# Nanobody mutations against a bacterial DNA polymerase beta domain protein

The target was a DNA polymerase beta domain protein region from bacteria: MLTQEQILSLLRRNKAYLCHEYGVKTIGIFGSYAKGCATEESDVDVLVEFERPIGFRFVEFAEYLEKLLGRHVDVLTPAGVQGIRMAAVAMDIAGSVVCV

The starting nanobody, numbered sequentially along its chain, was: QVQLVESGGGSVQAGGSLRLSCAASGNTSRISRAGWFRQAPGKEREGVAALFKASGQGYYADSVKGRFTVSLDNAKNTVYLQMNSLKPEDTALYYCAAKLRTPDLTPQEGVMFNYWGQGTQVTVSA

Predicted complex (target, then binder):
Amino acid sequence: MLTQEQILSLLRRNKAYLCHEYGVKTIGIFGSYAKGCATEESDVDVLVEFERPIGFRFVEFAEYLEKLLGRHVDVLTPAGVQGIRMAAVAMDIAGSVVCV
Amino acid sequence: QVQLVESGGGSVQAGGSLRLSCAASGNTSRISRAGWFRQAPGKEREGVAALFKASGQGYYADSVKGRFTVSLDNAKNTVYLQMNSLKPEDTALYYCAAKLRTPDLTPQEGVMFNYWGQGTQVTVSA
């Protein structure tokens, strides 16, 4: 089972590539892996901020992270979080982020 | 274990609009992403728009941004592509695609989408 420490290590080691190739400004995890309650069926939830919008390449970015982590990845941006209608869910995400 | 069926294609004059539909059936609760791709004769298939189900956010190719909108009707398990201000260069076969969360595909599968429809033709005349 993938651990939080392993996820953060993989992201840290690849951060320079993500910054160069996709324009990543900040990247962190949230959700069950960030809270320490993940299961074998849990997705890795990633919050990412880009220096500028990357358009359809966002799908390529998500696929890259899935290959890197060996898990399905749900990727949000700050704009995506603000689109969440339930404020409690949005605040929970903001409060649980573990940045790399 | 998902079937995707596109509809709504056809012929339209430049400046017109079309709405494509992609009805999903089967194990639809596991769909995490849906998208639209297109392929014109003699060209490589290209991504057009994608919807990430968790956020409800759409992401678009630069060539269609501002003109196309991807959306989802959860009750009908149907993904839409609203295409406005159509141009002759939008002429292509349009495919619906979906990504499912499955253990068999995630660790080893380096694809953006793992289920595909048969395609629907869109033709835009000058």

All structures and binding outcomes here were predicted by computer, and none was measured.

## F52I/Y59L/M112G

The calculation strongly disfavored F52I/Y59L/M112G relative to the starting nanobody, which remained the template, the best design so far. In the template, CDR2 residues Phe52 and Tyr59 both lay against target Phe58, with Phe52 also covering target Val59 and Ala62. Met112 in CDR3 rested on target Val59 and Glu63. The mutant could not be placed reliably on the target. Shrinking all three side chains probably removed too much packing against this helix.

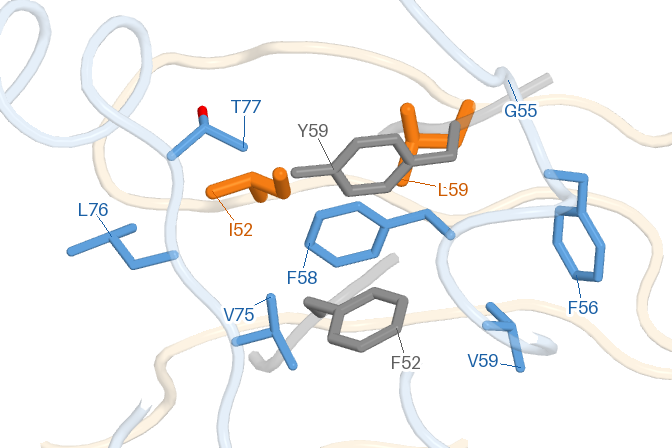
Y59L and F52I near target Phe56, Phe58 and Val59, with old side chains in gray, new ones in orange and target residues in blue. Here and below, any dashes link polar atoms that lie close in one sampled model; some don't hold up in repeat predictions, and the text doesn't count them.

## P103K

P103K was favored by the calculation and became the template. Pro103 in CDR3 had made no lasting contact, whereas the lysine formed salt bridges with Glu40 and Glu41 in a target loop. A long, positively charged side chain plausibly suited this acidic patch, although freeing the backbone from proline may also have helped.

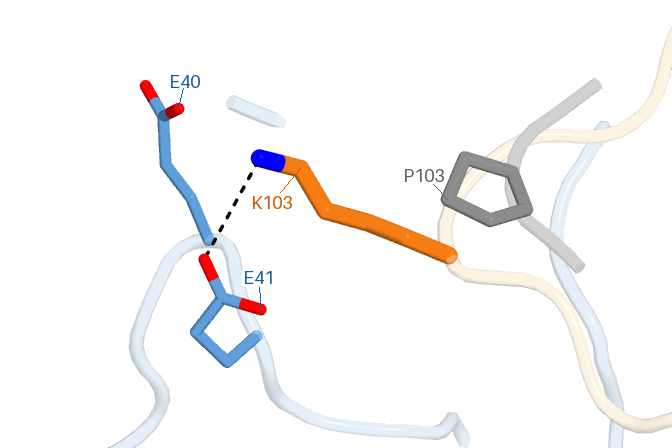
P103K beside target Glu40 and Glu41, with the two binders superposed.

## F52L/L105V/M112F

The F52L/L105V/M112F mutant was disfavored and set aside. Binder Leu52 still reached target Phe58 but no longer Val59 or Ala62. In CDR3, Val105 lost the packing that Leu105 had made on target Glu66 and Arg71, while Phe112 spread onto target Phe58 and Ala62. The salt bridges from binder Lys99 to target Glu66 and from binder Lys103 to target Glu41 also disappeared. Together, the losses apparently outweighed the new contacts.

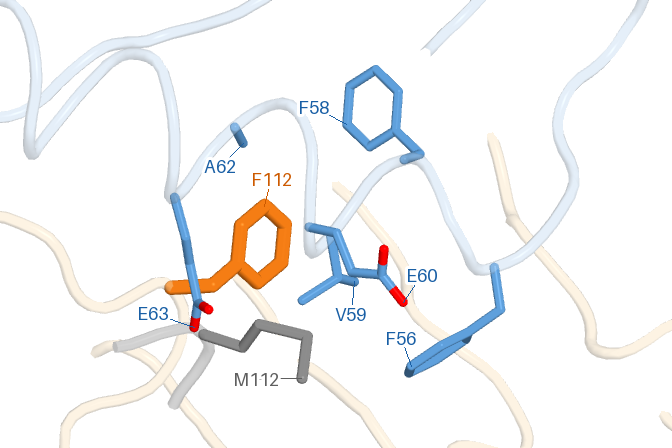
M112F among target Phe58, Val59, Ala62 and Glu63.

## R33T/S55L/L105D

R33T/S55L/L105D was heavily disfavored, and no dependable complex emerged. In the template, Arg33 in CDR1 paired with target Glu66, Ser55 in CDR2 sat against target Gly80, and Leu105 leaned on target Glu66 and Arg71. Removing a positive charge and adding a negative one near the same glutamate was a likely problem, though the bulkier Leu55 of the binder could have contributed.

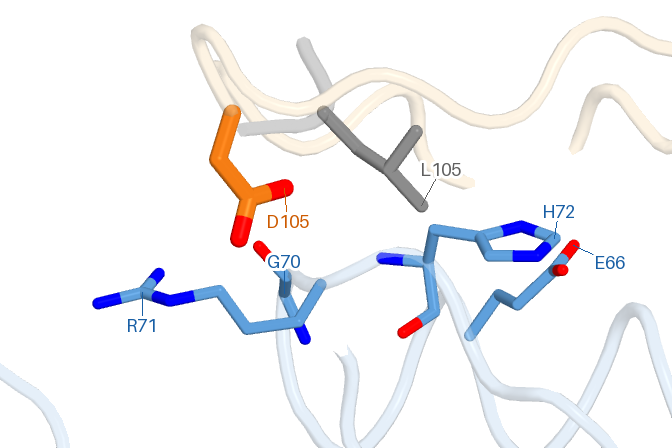
L105D near target Glu66, Gly70, Arg71 and His72, with the two binders superposed.

## Q57E/D104Y/L105V

The calculation favored Q57E/D104Y/L105V, and these mutations joined P103K in the template. In CDR2, Gln57 had simply rested on target Gly80; Glu57 kept that contact and added hydrogen bonds to target Thr77 and the Gly80 backbone, as suits a carboxylate. In CDR3, Tyr104 lay against target Arg71, where Asp104 had found no stable partner. Binder Val105 retained the leucine's contacts, packed against target Gly70 and formed a main-chain hydrogen bond with it. No single mutation could be credited, and L105V had already appeared in a disfavored combination.

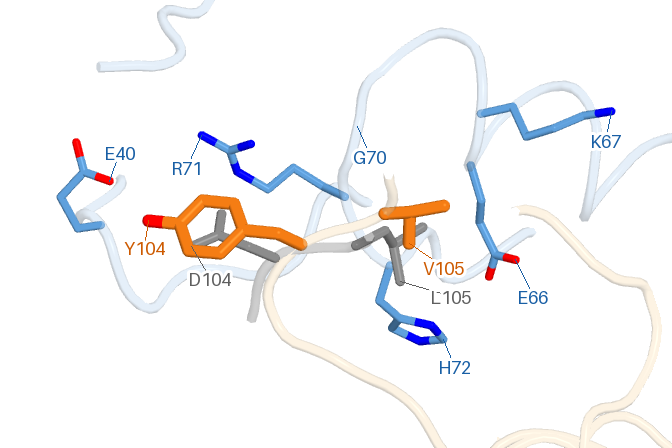
L105V and D104Y near target Glu66, Gly70 and Arg71.

## V105I

V105I was neutral in the calculation, so the template kept valine. Binder Ile105 preserved the packing and the main-chain hydrogen bond to target Gly70, and also reached target His72. Either beta-branched side chain seemed to fit, and the added contact brought no evident gain.

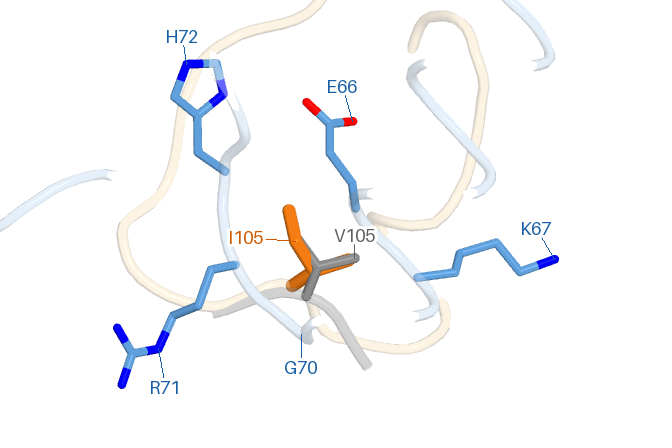
V105I beside target Glu66, Gly70, Arg71 and His72.

## G110N

The calculation neither favored nor disfavored G110N, and it was not retained. Gly110 in CDR3 had only grazed target Glu63 and Lys67, and the asparagine found no lasting partner. A salt bridge appeared between binder Lys103 and target Glu40 without shifting the result.

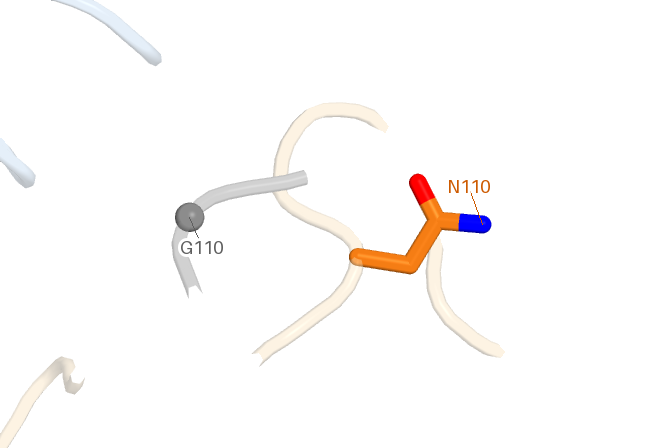
G110N in the superposed binders, with no target residue close enough to show.

## S32A/Y59L/V105L

S32A/Y59L/V105L was strongly disfavored and had no credible modelled position on the target. In the template, Ser32 in CDR1 only brushed target His72, while Tyr59 covered target Phe58 and Val105 fitted against target Glu66, Gly70 and Arg71. This was the second sharp loss involving Y59L, which suggested that the aromatic ring mattered, but neither mutant isolated it.

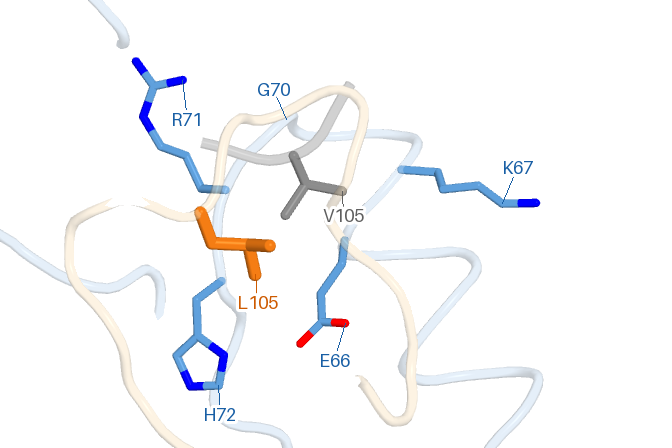
V105L near target Glu66, Gly70 and Arg71, with the two binders superposed.

## R33M/K103L/V111L

The calculation came down heavily against R33M/K103L/V111L, again without a trustworthy complex. The mutations removed the charges that had linked binder Arg33 to target Glu66 and binder Lys103 to target Glu41. Val111 in CDR3 had hardly reached target Glu63. Methionine and leucine cannot form salt bridges, so lost charge pairing was the likeliest explanation.

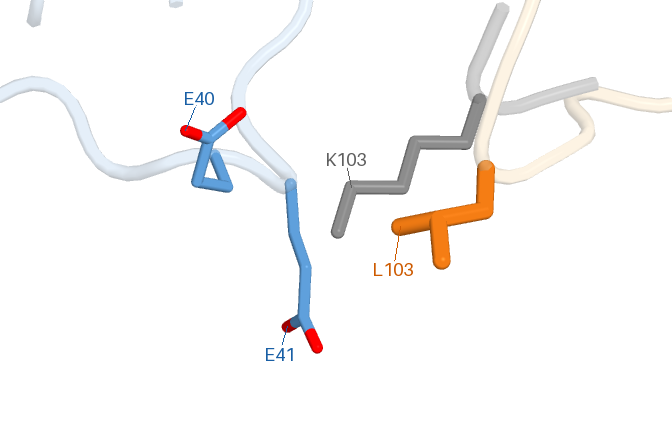
K103L with target Glu40 and Glu41.

## R101K

R101K left the prediction essentially unchanged, and the template kept arginine. In CDR3, Arg101 had bridged to target Asp43 and Asp74 while lying against target His72. Lysine gave up only the Asp74 bridge, which therefore appeared dispensable as long as the other contacts remained.

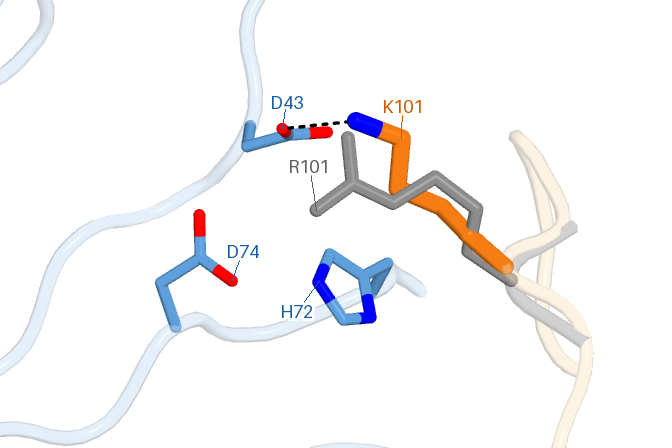
R101K among target Asp43, His72 and Asp74.

## T106Y

The calculation was indifferent to T106Y, which was not carried forward. Neither threonine nor tyrosine at this CDR3 position engaged the target consistently, so the ring presumably had nothing to pack against.

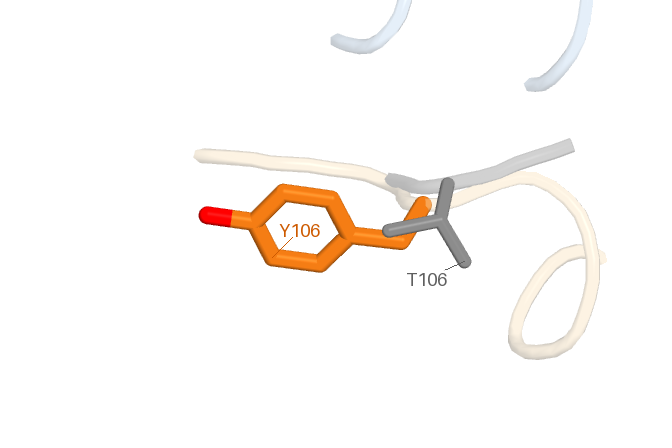
T106Y, with no target residue near enough to draw.

## S32K

S32K was disfavored by the calculation. Where serine had only skimmed target His72, binder Lys32 formed a salt bridge with target Glu66 and a hydrogen bond to the backbone of target Val73. However, binder Arg33 and Lys99 both switched from target Glu66 to Glu63, and binder Lys103 lost its bridge to target Glu41. The added lysine seemed to compete for a glutamate that was already paired, displacing a better arrangement.

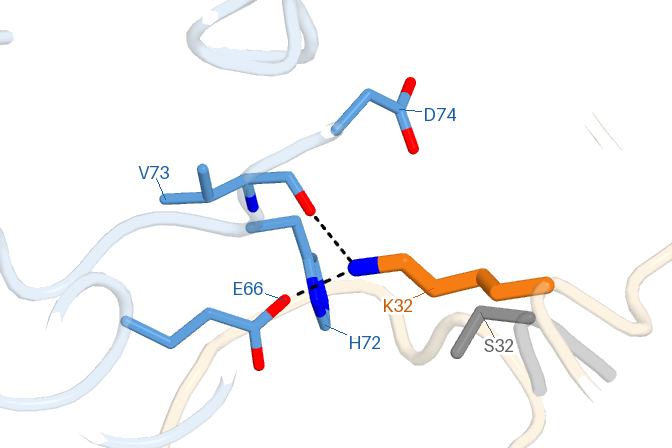
S32K near target Glu66, His72, Val73 and Asp74.

## K103R

K103R came out about level with the template, which kept lysine. Binder Arg103 traded the salt bridge with target Glu41 for glancing contacts with target Glu40, Glu41 and the Gly70 to His72 loop. A positive charge near the acidic patch, or simply the absence of proline, may have mattered more than one particular bridge.

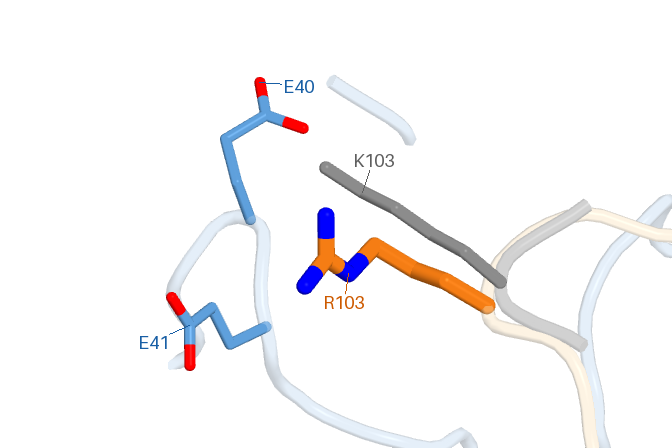
K103R beside target Glu40 and Glu41.

## T106R

T106R made no appreciable difference to the calculation and was not adopted. Like threonine and tyrosine, arginine at binder position 106 made no persistent contact. Extra positive charge apparently offered little without an acidic partner in reach.

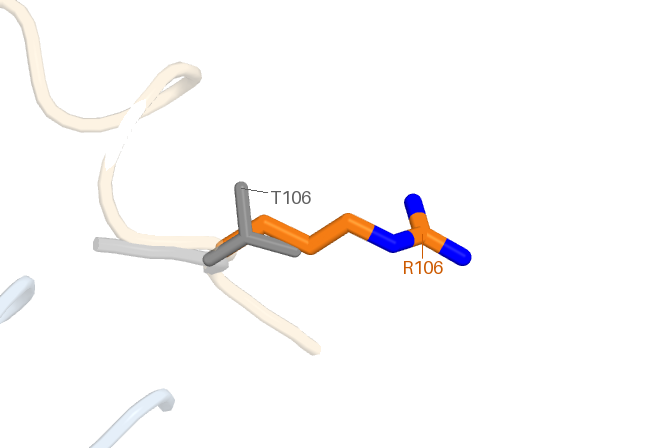
T106R, with no target residue within drawing distance.

## K99H

The calculation strongly disfavored K99H. Lys99 in CDR3 had formed a salt bridge with target Glu66, which the histidine scarcely reached. Histidine is shorter and mostly uncharged at neutral pH, so loss of that bridge was the probable cause. New contacts from binder Ser55 to target Leu76 and from binder Met112 to target Glu63 did not compensate.

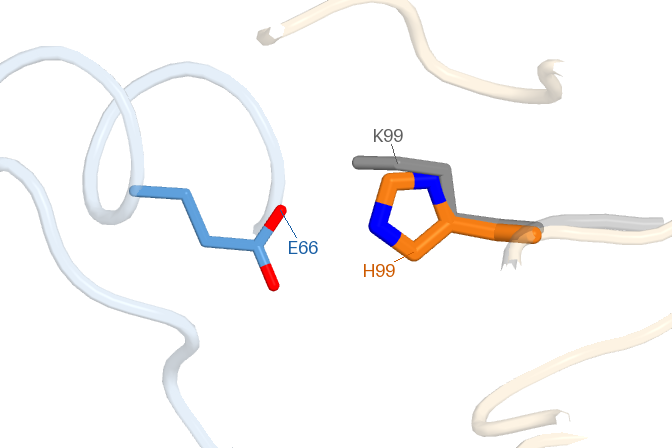
K99H with target Glu66.

## F52Y

F52Y was disfavored by a wide margin. Binder Tyr52 lay against target Phe58, Val59 and Ala62 just as phenylalanine had, so the contacts did not explain the result. One possibility was the cost of burying a hydroxyl group in a nonpolar patch.

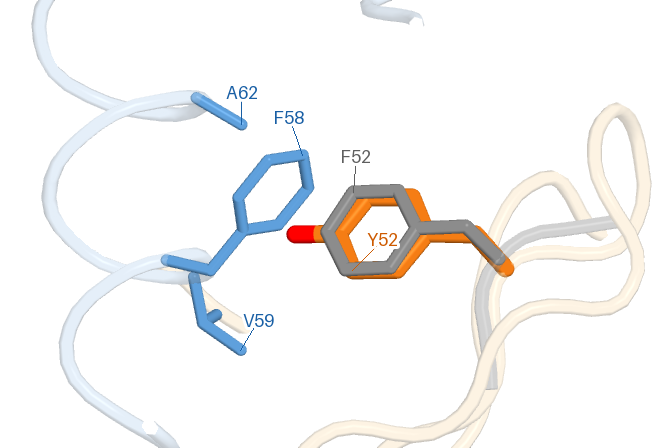
F52Y against target Phe58, Val59 and Ala62.

## K99R

The K99R mutant was disfavored, though less severely than K99H. Binder Arg99 kept the salt bridge with target Glu66. Elsewhere, binder Met112 lost its contact with target Glu60, and binder Arg33 gained a hydrogen bond to the backbone of target Val73. Charge alone was apparently insufficient here, and the larger guanidinium group may have disturbed its neighbors.

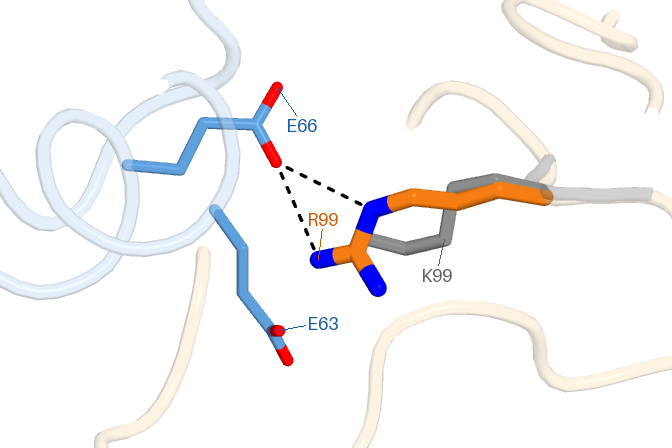
K99R near target Glu63 and Glu66.

## S32M/Y104S/P107R

S32M/Y104S/P107R was sharply disfavored by the calculation. Binder Met32 settled against target His72, but binder Ser104 lost the tyrosine's contact with target Arg71. In CDR3, Arg107 found no partner where proline had grazed target Lys67. Binder Thr102 and Val105 gained contacts with target His72, while binder Lys103 lost its bridge to target Glu41 and Val105 its hydrogen bond to target Gly70. The mutations together seemed to shift CDR3 into a poorer fit.

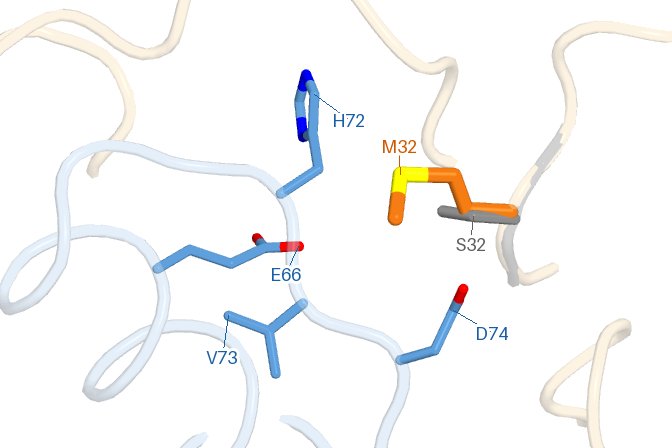
S32M beside target Glu66, His72, Val73 and Asp74.

## E57S/T106Q/G110L

The calculation heavily disfavored E57S/T106Q/G110L. Binder Ser57 lost the glutamate's hydrogen bonds to target Thr77 and Gly80, binder Gln106 stayed unengaged, and binder Leu110 packed against target Lys67. Binder Val105 and Met112 also lost contact with target Glu66 and Glu60, respectively. Since binder position 106 had tolerated other residues, the missing hydrogen bonds or the bulk replacing Gly110 were the likelier causes.

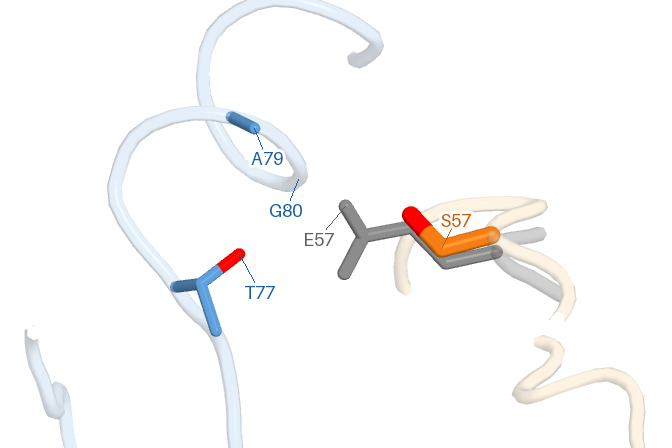
E57S near target Thr77, Ala79 and Gly80.

## The final design

The best design overall was Q57E/P103K/D104Y/L105V, which the calculation strongly favored over the starting nanobody and whose interface was predicted with confidence.

Its sequence was: QVQLVESGGGSVQAGGSLRLSCAASGNTSRISRAGWFRQAPGKEREGVAALFKASGEGYYADSVKGRFTVSLDNAKNTVYLQMNSLKPEDTALYYCAAKLRTKYVTPQEGVMFNYWGQGTQVTVSA

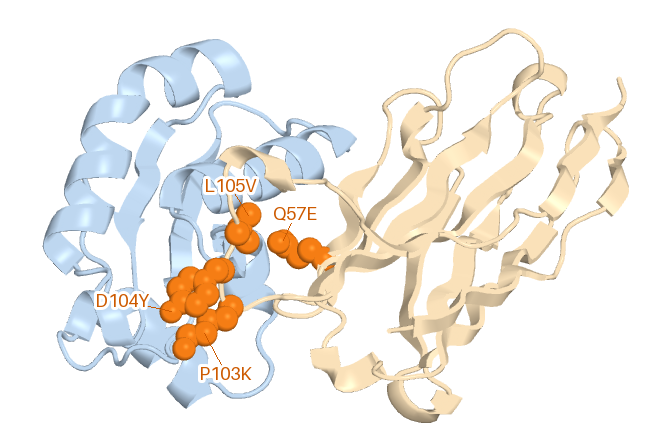
The whole final complex, with the target in pale blue, the binder in pale orange and the Q57E/P103K/D104Y/L105V side chains as orange spheres.

## What this target wanted from a binder

The predictions favored nonpolar cover for target Phe56, Phe58, Val59 and Ala62. Binder Phe37, Ala50, Phe52, Tyr59, Met112 and Phe113 supplied it, alongside a main-chain hydrogen bond from binder Tyr60 to target Phe56. At binder position 52, phenylalanine was much preferred even to tyrosine.

They also favored well-placed positive charges: binder Arg33 and Lys99 at target Glu66, binder residue 101 at target Asp43, and binder residue 103 near target Glu40 and Glu41. Lysine was the best residue tried at 99, whereas lysine or arginine served at 101 and 103. Further gains came jointly from a hydrogen-bond acceptor, binder Glu57, at target Thr77 and Gly80, an aromatic binder Tyr104 on target Arg71, and binder Val105 beside target Gly70, where isoleucine did about as well.

The predictions argued against crowding target Glu66 with a lysine at binder position 32, and against combinations that stripped out the binder's interface rings or paired charges. Substitutions that made no lasting contact, such as T106Y, T106R and G110N, offered no predicted benefit.